# Mutating a minibinder against a Nudix hydrolase domain-containing protein

The target was a Nudix hydrolase domain-containing protein from Actinomycetota.

Target sequence: MPTPDFVLRLREKIGHDLLWMTGVTAVILDERDRILLCRRADNGAWTPITGIVDPGEQPADTAVREAEEETGVRIAVEGLASVLSNPPLVFPNGDRAQFLDLTFRCRWVGGRARVNDEESTAVRWFPLDGLPEMSERMHRRIAAALGFSGRTDFAVGGAQSREAQNGGAGDSGSPSGRGSEAASDPS

Starting binder: MRISRNFIRSAIILLRNVRRSAKRGNPKKFRSGLRILRYLLRNERRQVRRDIAERAGRRRRRRRRR

Modelled complex:
């Protein structure tokens, strides 16, 4: 996913200062209990579809847009599975960012999954019994979507410190090496 | 107390994955399955705890009315 225009313009004014953004994670399930994952071009990691909420956009619409843009699939958003703040991160270029992550449980409704942009090298359906290694945060988001029953998962108070400190090393907030990397997806 | 259908369906599949991964010696799939299952269980436990508390609150209010 290329850096959104609004982020580039903000970086011109604030430099490397902490930029607080809203990201979405779309956990897309098919009828066979498979999850759609993309392999990132920049680091080879498998992740769900993720993206940044643009100004004026509703987060569920971001999920729909990103699924189509990255993979060509159409989805129905079934619910908001979790709302969690990610730890702050620093990109190699010095940009500081922190994401509020909104994870949606989504159902595939059409379209053939394929690589549909330059941000991914592969797009595949993975059965739940064959998921690749992913970051701790991605496992948490996937679990929230898998168990979603109409109540959104969130964290309060004393539950935060251990999980934040142990965040998975494989979670790519790493930049692709282009412009302001704070605009990369919240994964 | 109700256990989510999504939870039960996913937990069964994930437990099978963990068992298979351990048997075949696939540490990456084993760790992935365990991590997801751990969060799934924690999330369901929290939702059950909240449901119990809501039911207890309703019973106290009904007793005071009577």
């Amino acid at each position: 996913m290329p850096t959104p225009d609004f982020v580039l313009r903000l970086r011109e004014k604030i430099g490397h200062d902490l930029l607080w953004m809203t990201g979405v994670t779309a956990v897309i399930l098919d009828e066979r209990d498979r999850i759609l994952l993309c392999r990132r071009a920049d680091n080879g990691a498998w992740t769900p579809i993720t993206g940044i909420v643009d100004p004026g956009e509703q987060p569920a619409d971001t999920a729909v847009r990103e699924a189509e843009e990255e993979t060509g699939v159409r989805i129905a958003v079934e619910g908001l599975a979790s709302v969690l703040s990610n730890p702050p991160l620093v990109f190699p270029n010095g940009d500081r960012a922190q994401f509020l992550d909104l994870t949606f449980r989504c159902r595939w409704v059409g379209g053939r999954a394929r690589v549909n942009d330059e941000e991914s090298t592969a797009v595949r359906w993975f059965p739940l019994d064959g998921l690749p290694e992913m970051s701790e945060r991605m496992h948490r988001r996937i679990a929230a979507a898998l168990g979603f029953s109409g109540r959104t998962d969130f964290a309060v108070g004393g539950a935060q410190s251990r999980e934040a400190q142990n965040g998975g090393a494989g979670d790519s907030g790493s930049p692709s090496g282009r412009g302001s990397e704070a605009a990369s997806d919240p994964s | 107390m109700r256990i989510s259908r999504n939870f039960i369906r996913s937990a069964i599949i994930l437990l099978r994955n963990v068992r298979r991964s351990a048997k075949r010696g696939n540490p990456k799939k084993f760790r992935s399955g365990l991590r997801i299952l751990r969060y799934l269980l924690r999330n369901e436990r929290r939702q059950v705890r909240r449901d119990i508390a809501e039911r207890a609150g309703r019973r106290r209010r009904r007793r005071r009315r009577r």

All structures and binding outcomes here were predicted by computation, and none was measured experimentally.

## 1. Tyr39His and Gln47Arg

The Tyr39His, Gln47Arg mutant came out about level with the starting design, which remained the incumbent. On the binder's second helix, His39 preserved tyrosine's hydrogen bond to target Glu136 and its packing against His139 and Arg140, while trading packing on Glu136 for Ala143. Either polar aromatic ring appeared to suit this site. Binder Gln47 had rested against target Arg151, whereas Arg47 only grazed it and Ser149.

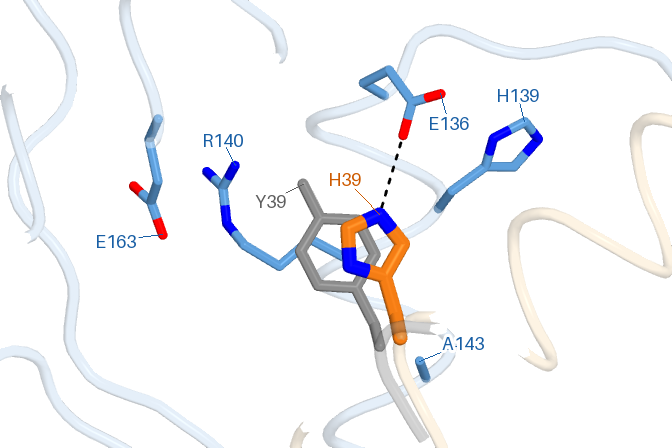
Tyr39His is shown with the old side chain gray, the new one orange, and target residues including Glu136, His139 and Arg140 blue. Here and below, any dashes link polar atoms that lie close in one sampled model; the text counts only contacts that most of the models share.

## 2. Gln47Arg

Alone, Gln47Arg was computed to be neutral and was not kept. Packing against target Arg151 again gave way to glancing contact with Ser149 and Arg151, suggesting that the glutamine's packing contributed little.

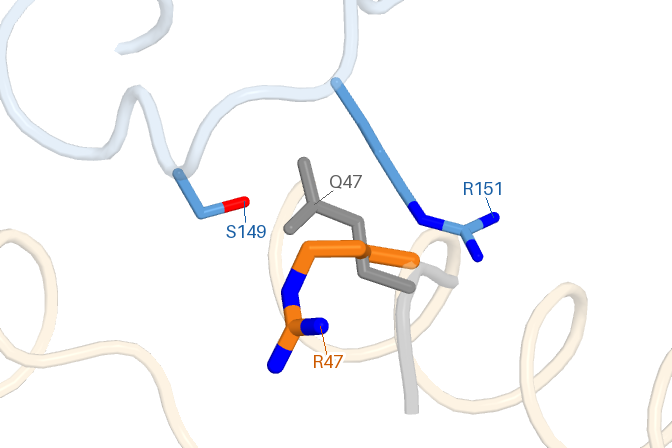
Gln47Arg is shown beside target Ser149 and Arg151.

## 3. Glu54Asp

Glu54Asp left the prediction essentially unchanged, and the incumbent stayed. Both acids formed a salt bridge from the second helix to target Arg151, so the pairing apparently tolerated a shorter side chain.

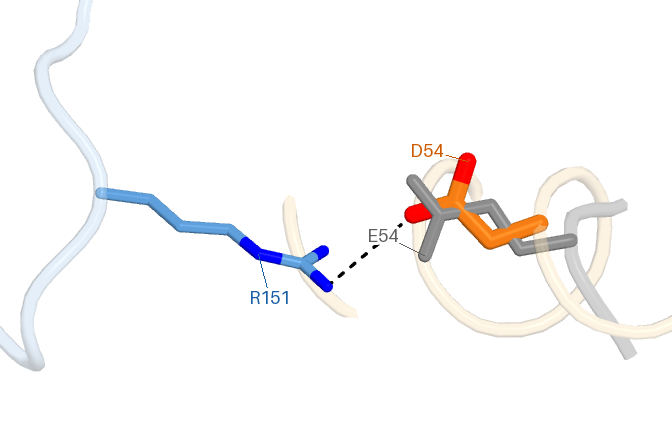
Glu54Asp is shown with target Arg151.

## 4. Lys29Arg

The Lys29Arg mutant roughly tied with the incumbent and was set aside. This second-helix position kept its positive charge and still lay against target Gly130, with no new partner for the larger head group.

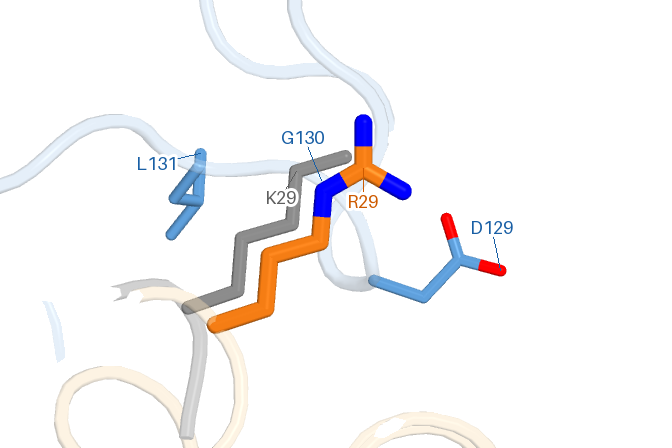
Lys29Arg is shown near target Asp129, Gly130 and Leu131.

## 5. Asn17Leu

Asn17Leu came out ahead in the prediction and became the incumbent. On the first helix, leucine packed against target Asp129 just as asparagine had, so the local contact did not explain the gain.

The second helix's contacts shifted, however. Binder Lys28 replaced Arg31 as the salt-bridge partner of target Glu133, and binder Arg35 gained packing against Glu136. Binder Lys29 lost its packing on target Gly130, and Ser32 its hydrogen bond to the target's Pro132 backbone.

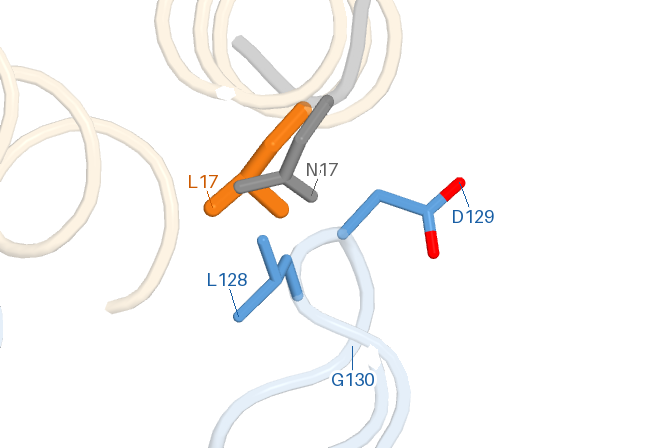
Asn17Leu is shown with target Leu128, Asp129 and Gly130.

## 6. Ser32Thr

Ser32Thr made no appreciable computed difference and was not carried forward. Serine, on the second helix, had only brushed target His139, while threonine, with its extra methyl group, packed against it. Binder Arg35 meanwhile lost its packing on target Glu136, which may have offset any benefit.

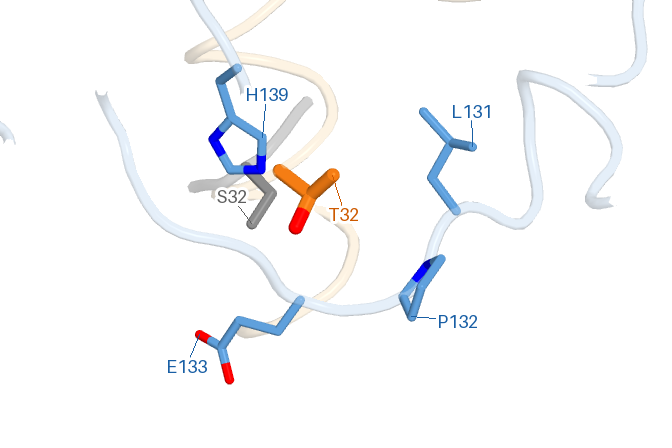
Ser32Thr is shown among target Leu131, Pro132, Glu133 and His139.

## 7. Phe7Ser and Glu54Gln

Together, Phe7Ser and Glu54Gln were computed to be strongly unfavorable and were dropped. Phe7, on the first helix, had scarcely reached target Gly147, whereas binder Ser7 and Ser4 both now hydrogen-bonded to that residue's backbone. Uncharged Gln54 lost the salt bridge to target Arg151 and found no steady replacement. Losing the aromatic ring, the charge or both could have caused the decline.

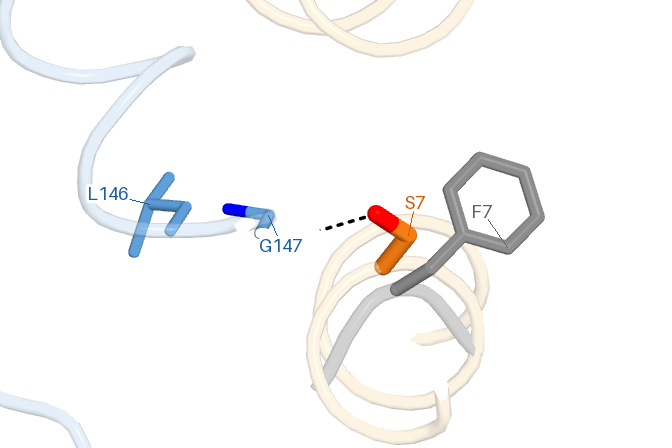
Phe7Ser is shown beside target Leu146 and Gly147.

## 8. Phe7Glu

Phe7Glu came out far behind in the prediction, leaving the incumbent in place. The mutant could not be placed reliably on the target. Phenylalanine's marginal contact with target Gly147 hardly accounted for so large an effect. The ring may instead have supported the binder's own helical packing, a role poorly suited to a charged side chain.

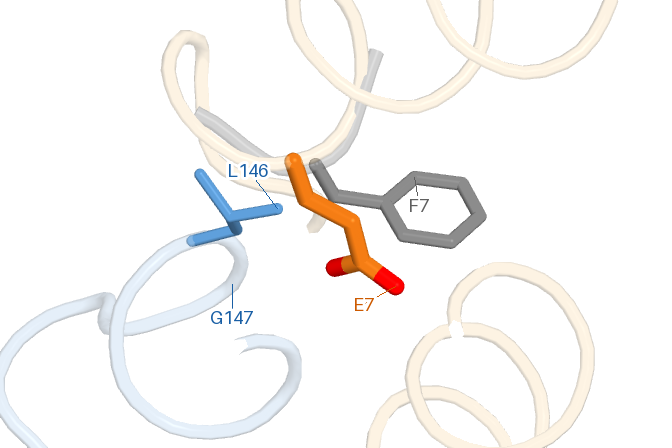
Phe7Glu is shown with target Leu146 and Gly147.

## 9. Asn6Asp and Leu14Lys

The first-helix pair Asn6Asp and Leu14Lys was computed to be unfavorable and was discarded. The binder sat differently on the target. Its Asn6 had packed against target Gly147 and hydrogen-bonded to the Phe148 backbone, but Asp6 lay against the similarly negative Asp153.

Binder Leu14 had skimmed target Leu128. Lys14 instead hydrogen-bonded to the Leu146 backbone and contacted Gly147, close to the target's positive Arg105. Both new charges thus had like-charged neighbors, a plausible cost that could not be assigned to either mutation alone.

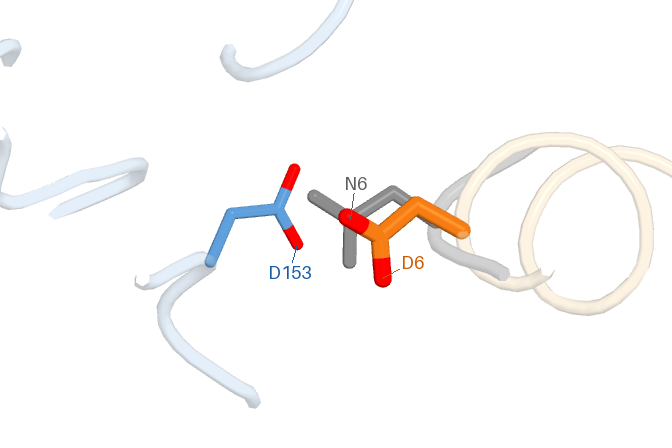
Asn6Asp is shown near target Asp153, with the old binder laid onto the new pose.

## 10. Glu54Arg

With Glu54Arg, the design fell behind in the prediction, and the incumbent stood. The salt bridge to target Arg151 disappeared, and Arg54 made no lasting target contact. Binder Arg35 also lost its packing against target Glu136. Since aspartate had been tolerated, negative charge seemed to matter more here than exact length.

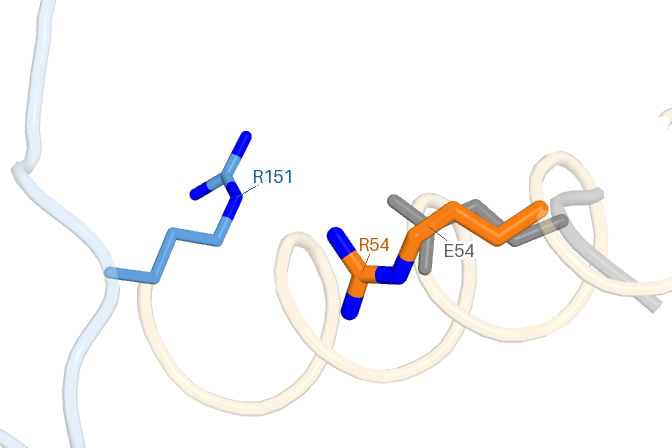
Glu54Arg is shown with target Arg151.

## 11. Ile36Arg

Ile36Arg was computed to be highly unfavorable and was not retained. From the second helix, isoleucine had nestled against target His139 and Ala143, while the mutant yielded no trustworthy arrangement of the complex. A long, charged side chain probably fitted poorly on this largely nonpolar patch, where burial would strip away its water.

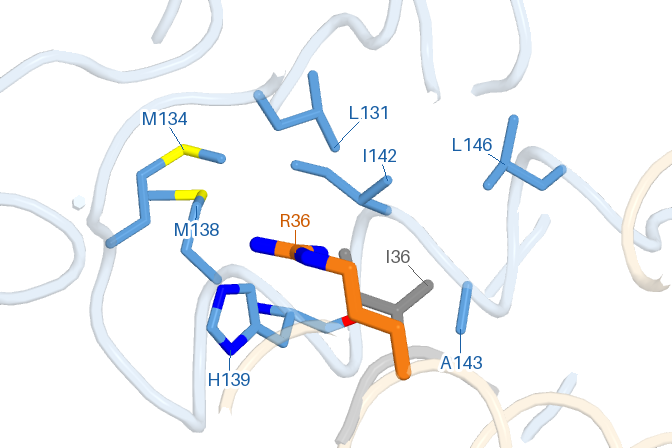
Ile36Arg is shown laid onto the earlier design's pose, among target residues including Leu131, His139, Ile142 and Ala143.

## 12. Arg9Tyr and Ser10Gly

The mutant carrying Arg9Tyr and Ser10Gly came out behind in the prediction, so neither first-helix mutation was kept. Tyr9 hydrogen-bonded to target Asp33 and Arg105 and packed against Asp33, Leu128 and Leu146, but lacked arginine's salt bridge to Asp33. Gly10 gave up serine's packing on target Leu146 and its hydrogen bond to that backbone.

Other contacts came and went, including the loss of the bridge from binder Lys28 to target Glu133. The missing polar contacts or glycine's tendency to loosen helices may have outweighed the new packing, but the two mutations were not separated.

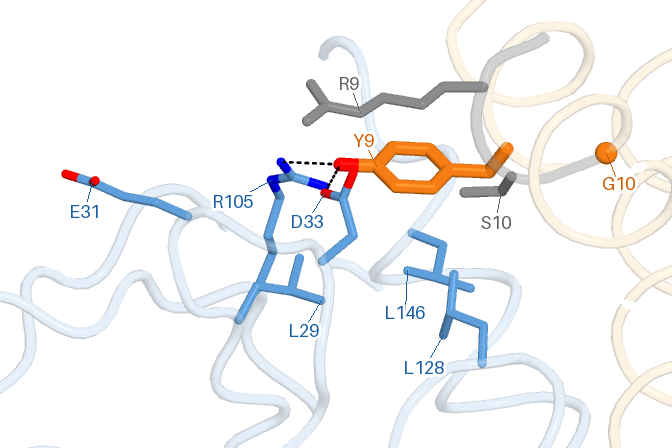
Arg9Tyr and Ser10Gly are shown with target residues including Asp33, Arg105, Leu128 and Leu146.

## 13. Leu17Gly

Leu17Gly was computed to be favorable, and this mutant took over as the incumbent. Leucine's packing against target Asp129 dwindled to a faint touch. Contacts from the starting design returned: binder Lys29 met target Gly130, Ser32 hydrogen-bonded to the Pro132 backbone, and Arg31 took back the Glu133 salt bridge from Lys28.

Hydrophobic bulk at position 17 therefore seemed unnecessary. The contacts did not reveal why both leucine and glycine surpassed asparagine.

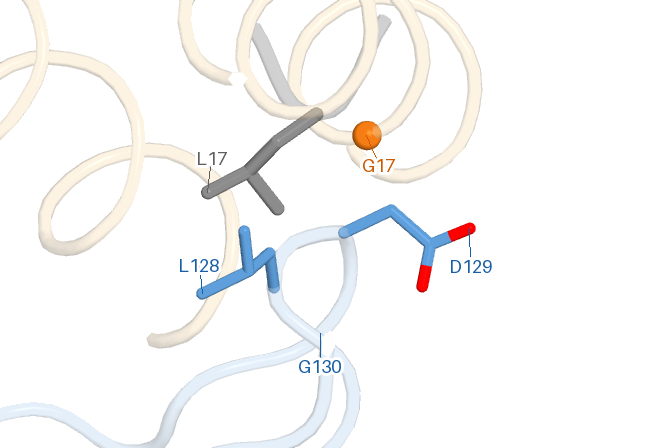
Leu17Gly is shown beside target Leu128, Asp129 and Gly130.

## 14. Ser32Thr and Arg35Ser

Combining Ser32Thr with Arg35Ser put the design ahead in the prediction, and both entered the incumbent. Binder Ser32 had hydrogen-bonded to target His139 and the backbones of Leu131 and Pro132, whereas Thr32 packed against Leu131 and His139. One helical turn along, Ser35 gave up arginine's salt bridges to target Glu133 and Glu136, stayed against His139 and added a hydrogen bond to it. Binder Lys28 again replaced Arg31 at target Glu133, and binder Gln47 gained a hydrogen bond to Ser149.

A closer fit around His139 may have been worth more than the lost bridges. Ser32Thr had been neutral alone, but with Leu17 present, so Arg35Ser could not take sole credit.

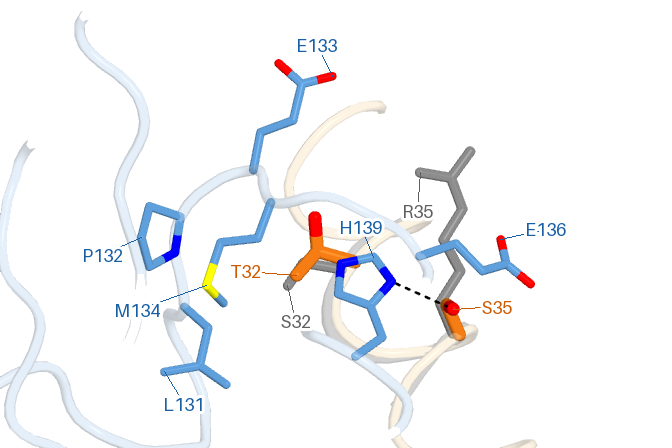
Ser32Thr and Arg35Ser are shown with target residues including Leu131, Glu133, Glu136 and His139.

## 15. Phe7Glu and Ile13Leu

Phe7Glu with Ile13Leu was computed to be unfavorable, and the incumbent held. This time Glu7 settled against target Gly147, which phenylalanine had only grazed. Further along the first helix, Leu13 kept isoleucine's contacts with target Asp33 and Leu128 but not Asp129.

Binder Asn6 lost packing on target Gly147, Ser10 its hydrogen bond to Leu146, and Thr32 its packing on Leu131, though Thr32 gained a bond to the Met134 backbone. Binder Arg46 also approached the target's like-charged Arg140. The result was consistent with the earlier cost of replacing Phe7, while the share of Ile13Leu remained unknown.

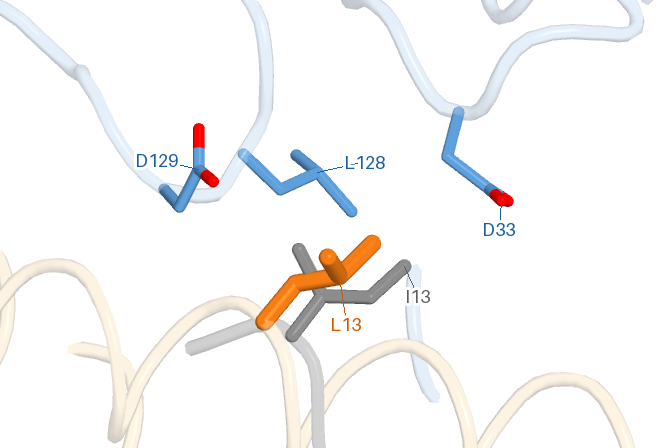
Ile13Leu is shown with target Asp33, Leu128 and Asp129.

## The final design and what the predictions favored

The best design was mutant 14, which carried Asn17Gly (by way of leucine), Ser32Thr and Arg35Ser. It came out far ahead of the start in the prediction, with a confidently modelled interface.

Final binder: MRISRNFIRSAIILLRGVRRSAKRGNPKKFRTGLSILRYLLRNERRQVRRDIAERAGRRRRRRRRR

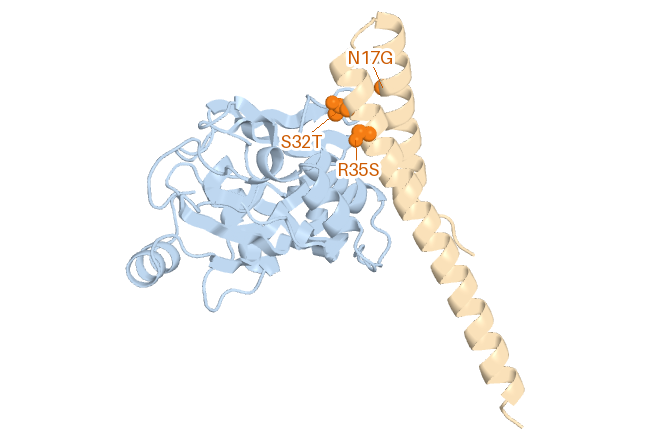
The final complex is shown with the target pale blue, the binder pale orange and the side chains that differ from the start as orange spheres.

On the binder's second helix, the predictions favored nonpolar Ile36 against target His139, Ile142 and Ala143, together with the small polar pair Thr32 and Ser35 around His139. Binder position 39 accepted tyrosine or histidine bonding to target Glu136, and position 54 did best with an acid facing Arg151.

On the first helix, they favored glycine at position 17 and retention of Phe7, despite how little either touched the target. The best design also kept binder Arg9 paired with target Asp33, Asn6 and Ser10 bonded to the target backbone, and Ile13 against target Leu128, although these positions were changed only in double mutants. The predictions argued against arginine at binder positions 36 and 54, glutamate in place of Phe7 and, more tentatively, new charges that ended up beside like charges on the target.